A phenylalanine on a helix of the target, a bacterial glyoxalase-like domain, stood out at a site that also took in nonpolar strand residues and a loop with two consecutive prolines. The binder was a minibinder of 64 residues built around two helices. All structures and effects on binding described here were computed, and none was measured.

Target sequence: MSRVQLAINVTDIDSAVIFYSKLFATEVNKRKPGYANFEIAEPPLKLVLIEGPEGGTLNHLGVETETTAQVQEAETRLSETGLETTGVDDTVCCFAEKTETWVTDPDGAKWEWYVKTGDADQMSLHNRGTESSEGTACCG

Starting binder: ELPFFRIFKKALLLQLKMYLREIKEKTGDEEYYKKAKKILEKKFSDFLKYAAKMMEEDKKYYGQ

A model of the two together, with the target as the first chain:
Amino acid sequence: MSRVQLAINVTDIDSAVIFYSKLFATEVNKRKPGYANFEIAEPPLKLVLIEGPEGGTLNHLGVETETTAQVQEAETRLSETGLETTGVDDTVCCFAEKTETWVTDPDGAKWEWYVKTGDADQMSLHNRGTESSEGTACCG
Amino acid sequence: ELPFFRIFKKALLLQLKMYLREIKEKTGDEEYYKKAKKILEKKFSDFLKYAAKMMEEDKKYYGQ
């Protein structure tokens, strides 16, 4: 079953983990410096916490799929409706290897359809010498 | 309501829609679907009320 991803910015990852563990009655699933996530069964939700200077704001939204084919199907559907996607790409982001596609909504919110294909030891890969403006995280 | 809570609520309501759609597509039993829908709608509603209260009590983490 696919689940909605809610990725939010928090100012203190330790305090946020405590709060969301209580809110969702769920133990943290992955915890790294400046990053945590929860795999929540009820309600079904992938909650991602990204530490930064401002909190209580949206980093990005998404849909975590079960299979790579579902990411491809989502990209095709989104593209056929006229939305500009990033295509299907394999990447390392948010301490995970994943296959993903992105769209941006009219208010600038980023939406990611993805499947996790493995673990990784870093928040994001820098491009091959190309610096992204604003230090764009692949999570948003 | 807080701007952050609105985003949170939108995400959870989308999850409810996706969950109900999957149940409907996988079950051939209309009565099972109707019962599941009623239960899940109440669970999501109750959880959103709880979450709103929790976020108001700790505003330093939910935005302005």

The first round tried Tyr50Glu in the binder's second helix, and predicted affinity stayed about the same. The starting design had no reliable placement on the target, and exchanging an aromatic ring for a negative charge did not supply one. There were no contacts to compare, and the start remained the best design so far.

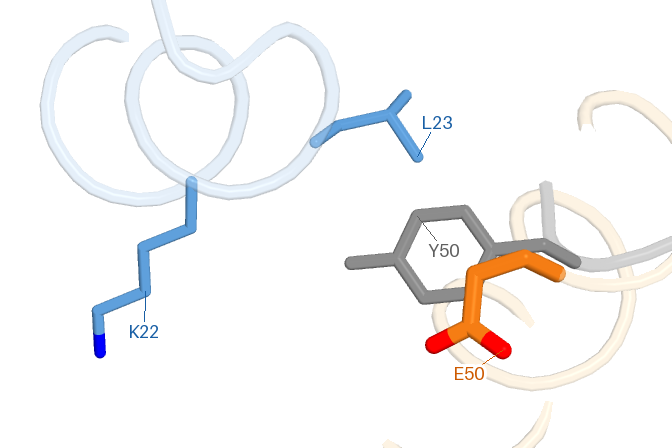
Tyr50Glu beside target Lys22 and Leu23, with the old side chain in gray, the new one in orange and target residues in blue. Only one of the repeated predictions is pictured each time, with dashes for its possible hydrogen bonds; the discussion ignores those that don't recur across predictions.

Tyr61Leu and Tyr62Phe, made together at the end of the second helix, were predicted to strengthen binding. The binder now took up a definite position, with Leu61 against target Ala16 and Phe19, and Phe62 against target Phe19, Tyr20 and Gly56. Both changes removed a hydroxyl group, which plausibly suited the nonpolar surface around the target's Phe19 ring. Their contributions could not be separated, and both were carried forward.

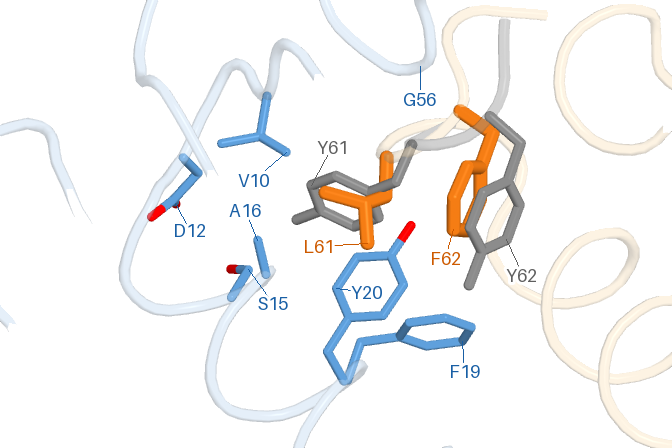
Tyr61Leu and Tyr62Phe with target residues including Ala16, Phe19, Tyr20 and Gly56.

With Leu12Glu in the first helix and Phe44Ala in the second, predicted affinity decreased sharply. Binder Leu12 had only grazed target Pro43 and Leu45, while binder Phe44 had rested on that same proline. Afterwards the binder could no longer be placed with confidence. A charge near nonpolar residues, the loss of a ring against the proline, or both could have been responsible, and neither change was kept.

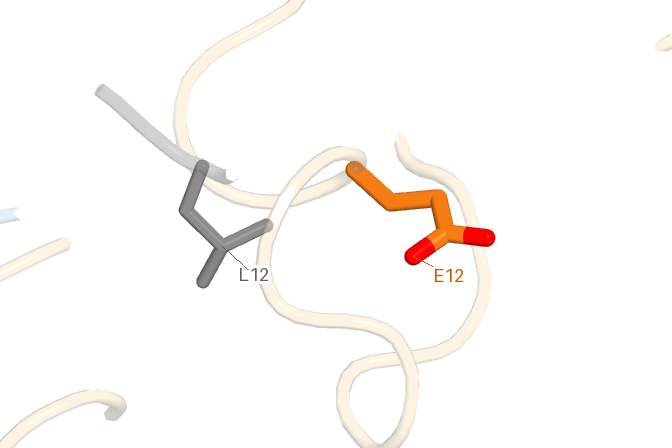
Leu12Glu, with the old binder laid onto the new pose and no target residue near enough to draw.

Phe4Ile, near the start of the first helix, was predicted to improve binding. The phenylalanine had touched target Ile8, Gly56 and Thr57. Isoleucine gave up the threonine, but one turn along the helix, binder Phe8 gained contacts with target Ile8, Tyr20 and Leu47. The smaller side chain may have let this neighboring ring settle further into the site. Ile4 became part of the best design so far.

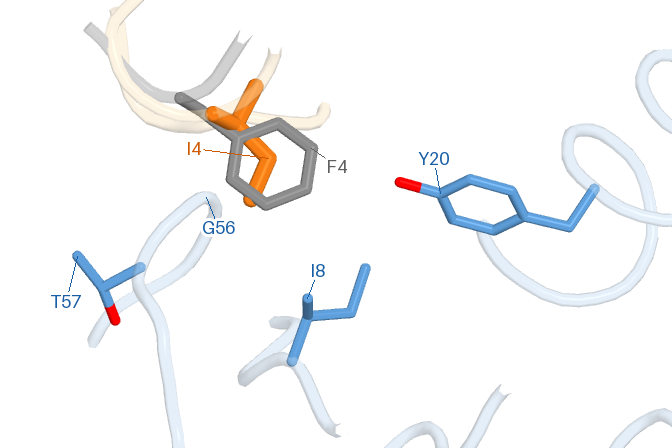
Phe4Ile among target Ile8, Tyr20, Gly56 and Thr57.

The fifth round made Leu12Asp, which was expected to reduce affinity greatly. In the best design so far, binder Leu12 lay against target Pro43 and Leu45, whereas the aspartate variant had no dependable binding arrangement. A short, charged side chain would have to shed water to occupy that spot, and these nonpolar neighbors probably offered nothing in return. Leucine stayed.

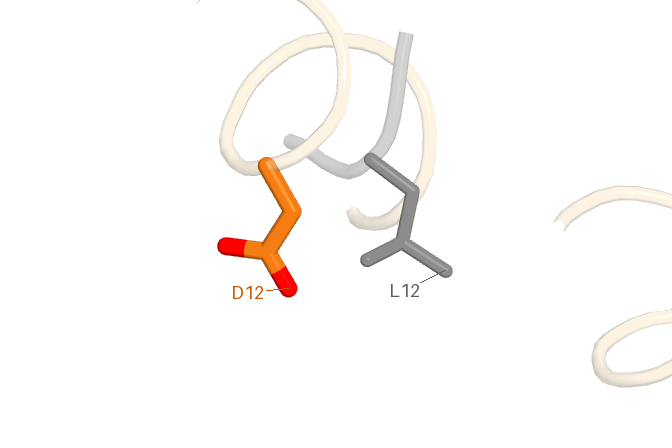
Leu12Asp, with the old binder overlaid on the new pose and no target residue within drawing range.

Leu12Glu paired with Leu14Ile was predicted to weaken binding severely. Binder Leu12 had covered target Pro43 and Leu45, and binder Leu14 had met target Val4 and Trp111, but with both changed the binder's position became uncertain. The aspartate result made the charge at position 12 a likely cause. Isoleucine branches close to the backbone and suits helices less well than leucine, so it may have contributed too. The pair was dropped.

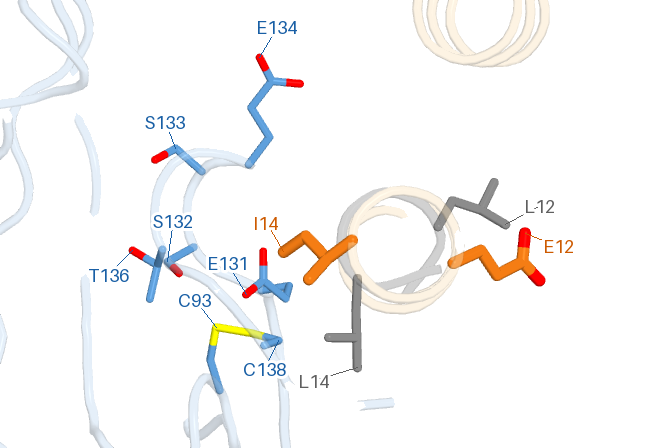
Leu12Glu and Leu14Ile, with the old binder laid onto the new pose near target residues including Cys93, Glu131 and Cys138.

Predicted affinity decreased with Phe47Tyr in the second helix. The phenylalanine had sat against target Leu23 and Phe24, while tyrosine met Phe24 and Pro43 instead. The first helix was affected as well: binder Phe8 lost target Ile8 and Leu47, and binder Leu12 lost target Leu45. Making room for the hydroxyl seemed to have shifted the wider interface, and phenylalanine was retained.

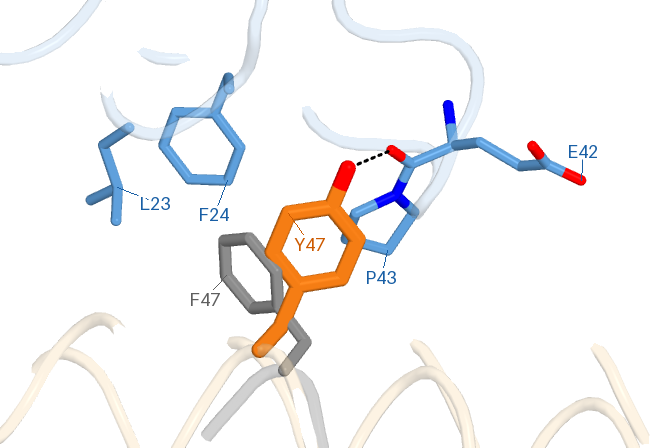
Phe47Tyr with target Leu23, Phe24, Glu42 and Pro43.

Phe8Gln, in the first helix, was predicted to impair binding heavily. The ring had been nested among target Leu6, Ile8, Tyr20, Phe24 and Leu47, a hydrophobic pocket formed by strands and helix together. With glutamine, no convincing complex emerged. A flexible polar amide probably could neither fill that space nor find hydrogen-bond partners in it, and the change was set aside.

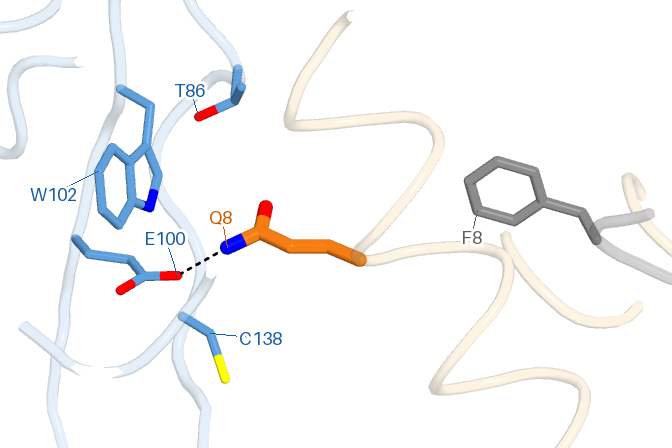
Phe8Gln, with the old binder laid onto the new pose beside target Thr86, Glu100, Trp102 and Cys138.

In the ninth round, Tyr19Ile was expected to enhance affinity substantially. Both side chains, late in the first helix, touched target Met1 and Pro44, so the local contacts did not explain the size of the effect. Farther away, binder Ile7 gained contacts with target Leu6 and Thr57, suggesting that the more compact residue let the helix lie closer along the target. The change was carried forward.

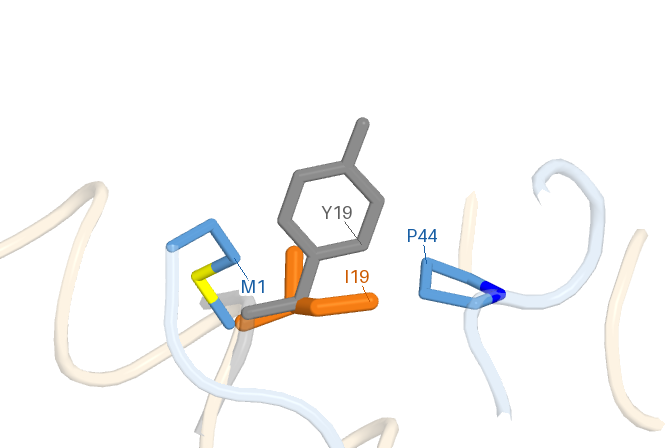
Tyr19Ile next to target Met1 and Pro44.

Phe44Tyr left predicted affinity essentially unchanged. Either ring on the second helix lay against target Pro43, although binder Leu61 lost its contact with target Ser15 in the variant. Aromatic faces pair well with proline rings, and the added hydroxyl apparently neither helped nor hindered that pairing. The best design so far kept Phe44.

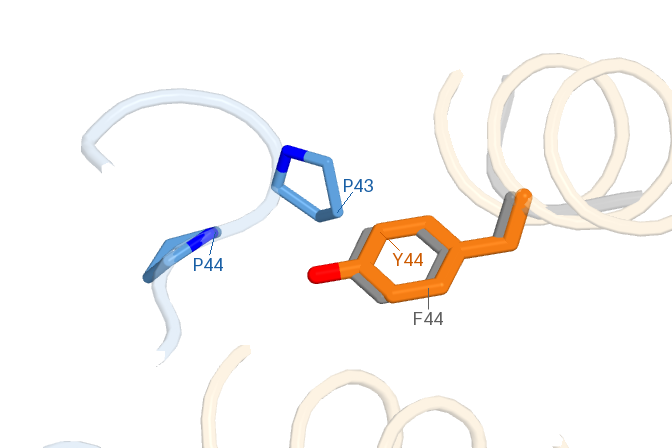
Phe44Tyr beside target Pro43 and Pro44.

Ala11Met and Leu61Met, one in each helix, were together predicted to weaken binding. Binder Ala11 had touched target Leu6, whereas methionine reached target Val4, Leu61 and Trp111. At binder position 61, methionine kept target Ala16 and Phe19 but lost Ser15. Binder Ile4 picked up target Thr57 and Leu58, but binder Ile7 lost target Leu6 and Thr57, and binder Phe8 lost target Ile8. Added bulk at position 11 may have displaced the first helix, though neither change was tested alone. Both were discarded.

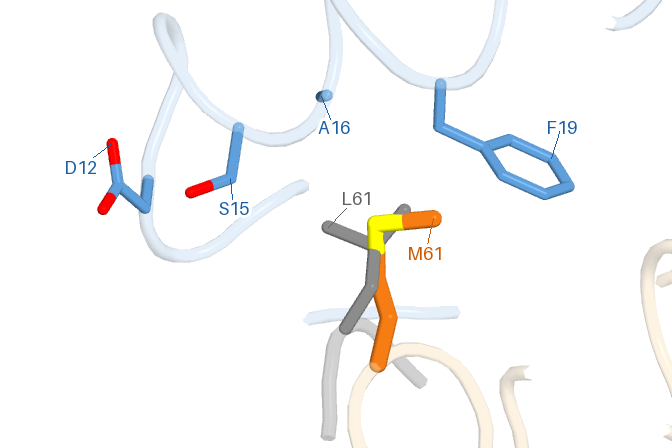
Leu61Met with target Asp12, Ser15, Ala16 and Phe19.

Phe8His brought a large decrease in predicted affinity. Phenylalanine had occupied the pocket lined by target Leu6, Ile8, Tyr20, Phe24 and Leu47, and the histidine variant found no well-defined position. Histidine is flat and aromatic, but smaller and much more polar. Taken with the glutamine result, this suggested that the pocket needed nonpolar bulk and that a ring alone was not enough. Phe8 stayed in the binder.

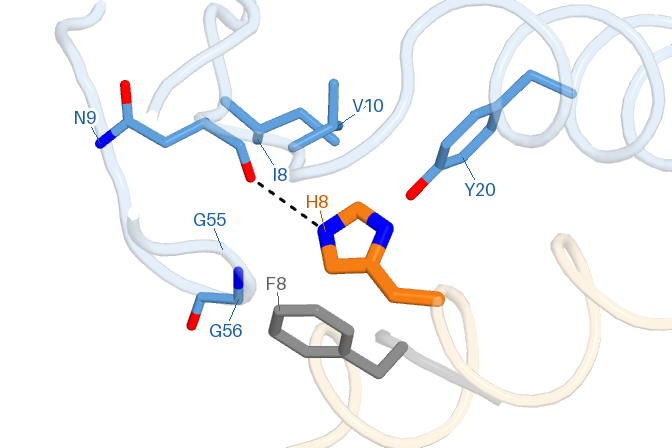
Phe8His, with the old binder laid onto the new pose near target residues including Ile8, Tyr20 and Gly56.

Next came Ala11Tyr, which was expected to reduce affinity markedly. The alanine's methyl group had fitted against target Leu6, and with tyrosine the modelled complex became unreliable. The first helix probably passed too close to the target's strand to admit a large ring, a reading that also fitted the earlier variant containing Met11. Alanine was retained.

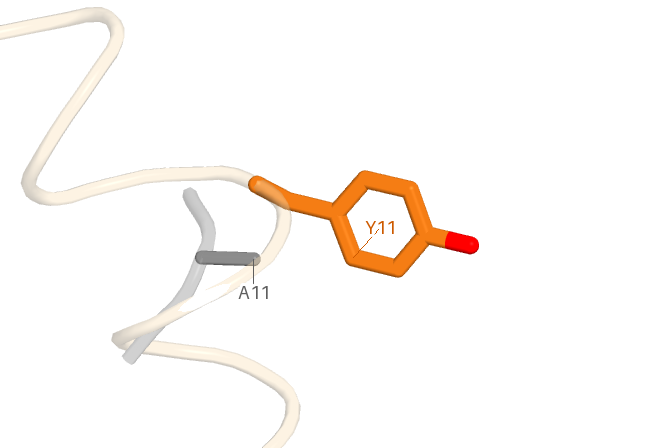
Ala11Tyr, with the old binder superposed on the new pose and no target residue close enough to show.

Leu12Trp was predicted to impair binding. Where leucine had touched target Pro43 and Leu45, tryptophan kept the proline but exchanged Leu45 for target Phe24. The binder still held a defined position, and the penalty was smaller than in the variants with an acidic residue here. Nonpolar character therefore seemed the first requirement, with leucine's shape fitting better than the broad indole. The change was not adopted.

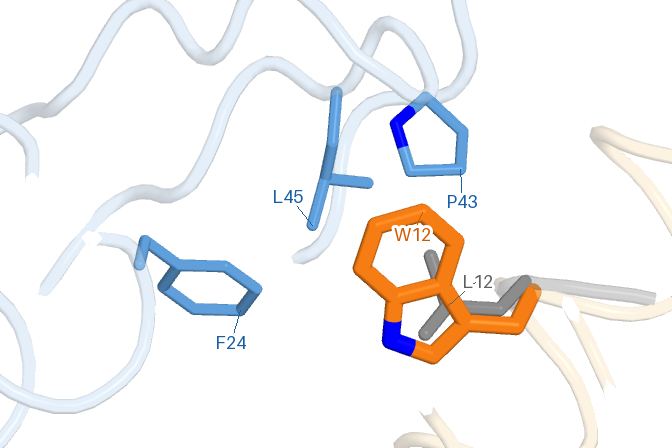
Leu12Trp among target Phe24, Pro43 and Leu45.

Predicted affinity increased with Asp58Asn, toward the end of the second helix. Aspartate and asparagine both lay against target Phe19, but in the variant, binder Gln64 gained a hydrogen bond to the backbone of target Gly56. A neutral amide of nearly the same shape was probably easier to hold against an aromatic ring than a carboxylate, and the new bond may have helped secure the binder's tail. Asn58 joined the best design so far.

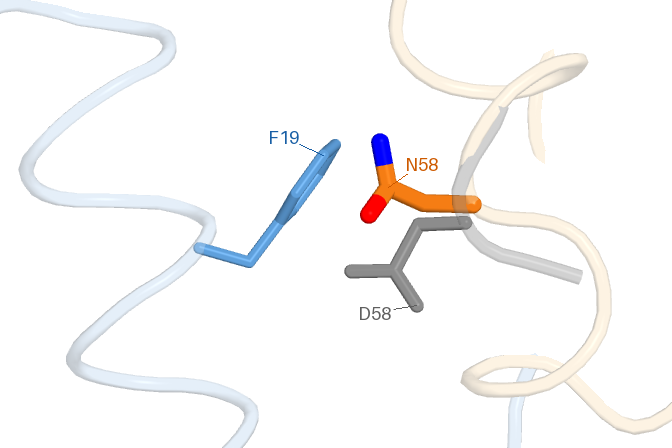
Asp58Asn beside target Phe19.

The sixteenth round repeated Phe47Tyr, now alongside Ile19 and Asn58, and it was again predicted to weaken binding. Phenylalanine had contacted target Leu23, Phe24 and Pro43, of which tyrosine kept only the proline. Binder Phe62 gained target Tyr20, but binder Ile7 lost target Leu6, and binder Phe8 lost target Ile8 and Leu47. Similar losses in both backgrounds supported the idea that a hydroxyl fitted poorly in this nonpolar spot, so Phe47 remained.

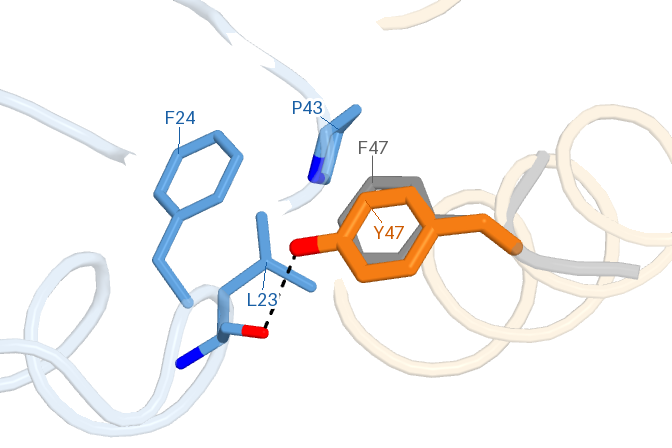
Phe47Tyr with target Leu23, Phe24 and Pro43.

Ile4Ala combined with Phe62Ser was expected to reduce affinity by a wide margin. Binder Ile4 had rested on target Ile8 and Gly56, while alanine merely brushed the glycine. Binder Phe62 had covered target Phe19 and Gly56, while serine made no lasting contact. Binder Leu61 also came away from target Ser15 and Phe19, and the hydrogen bond from binder Gln64 disappeared. Smaller side chains at both ends of the chain appeared to loosen this edge of the interface, though their separate effects were unknown. Neither was kept.

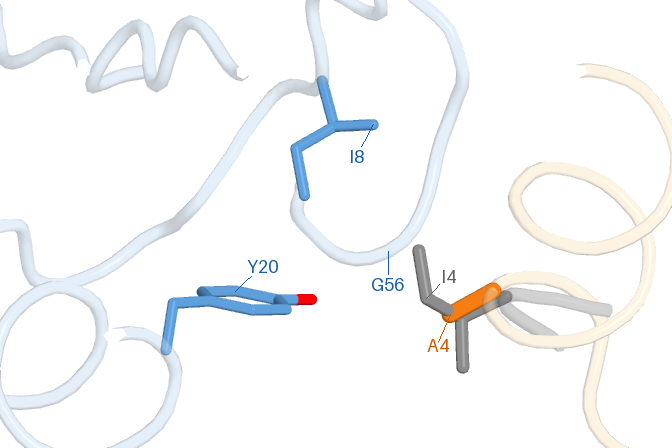
Ile4Ala with target Ile8, Tyr20 and Gly56.

Tyr50Leu made no appreciable difference to predicted affinity. Leucine touched target Leu23 as tyrosine had, and contacts appeared between binder Ala51 and target Leu23 and between binder Met54 and target Lys22. The position did not seem to require a ring, and the extra contacts brought no clear benefit. Tyr50 was left in place.

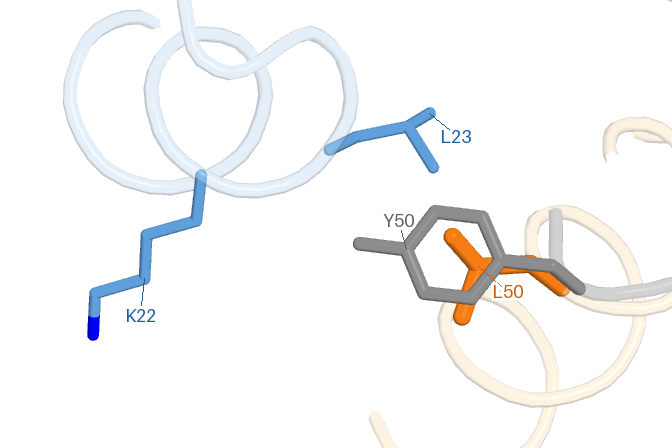
Tyr50Leu next to target Lys22 and Leu23.

Gln15Asp, in the first helix, was predicted to weaken binding drastically. Glutamine had lain against target Arg3, Val4 and Pro44 and formed a hydrogen bond to the Val4 backbone. The aspartate variant had no trustworthy placement. Being shorter, charged and without a side-chain hydrogen-bond donor, aspartate probably could not reproduce that interaction, and the nearby target arginine evidently did not compensate. Glutamine was retained.

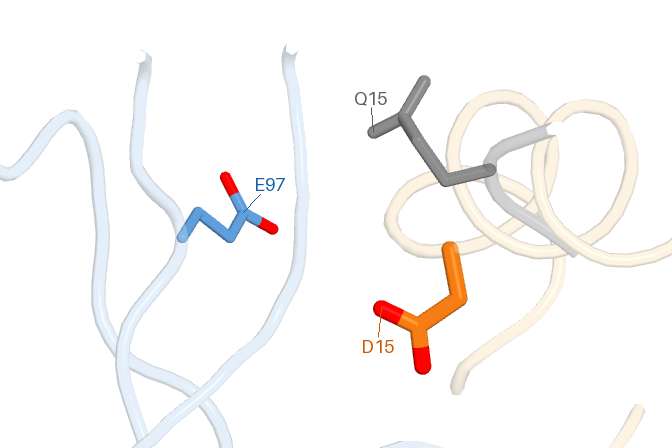
Gln15Asp, with the old binder laid onto the new pose near target Glu97.

The best design overall came from the fifteenth round and carried Phe4Ile, Tyr19Ile, Asp58Asn, Tyr61Leu and Tyr62Phe. It was predicted to bind far more strongly than the start, and its interface was modelled with confidence.

Final binder: ELPIFRIFKKALLLQLKMILREIKEKTGDEEYYKKAKKILEKKFSDFLKYAAKMMEENKKLFGQ

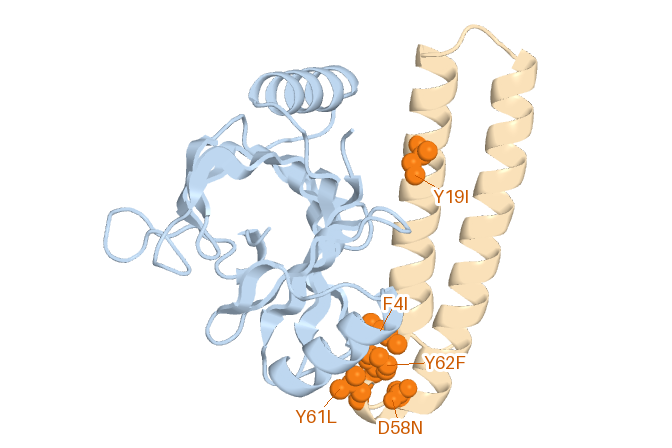
The whole final complex, with the target in pale blue, the binder in pale orange and side chains that differ from the start as orange spheres.

The predictions favored a largely nonpolar binder face with closely matched side-chain sizes. On the first helix, that meant Phe8 in the pocket around target Ile8, Tyr20 and Phe24, a small Ala11 over target Leu6, and Leu12 against target Pro43 and Leu45. Binder Gln15 supplied a polar anchor to the backbone of target Val4. At binder positions 4 and 19, isoleucine was preferred to the original aromatic residues.

On the second helix, the predictions favored Phe47 against target Leu23, Phe24 and Pro43, and a neutral Asn58 with nonpolar Leu61 and Phe62 around target Phe19, the last two having been introduced only as a pair. Binder position 44 tolerated tyrosine, and position 50 tolerated leucine. The changes to avoid, by predicted affinity, were polar residues at binder position 8, acidic residues at 12 or 15, large side chains at 11 or 12, a hydroxyl on the ring at 47, and shrinking 4 and 62 together.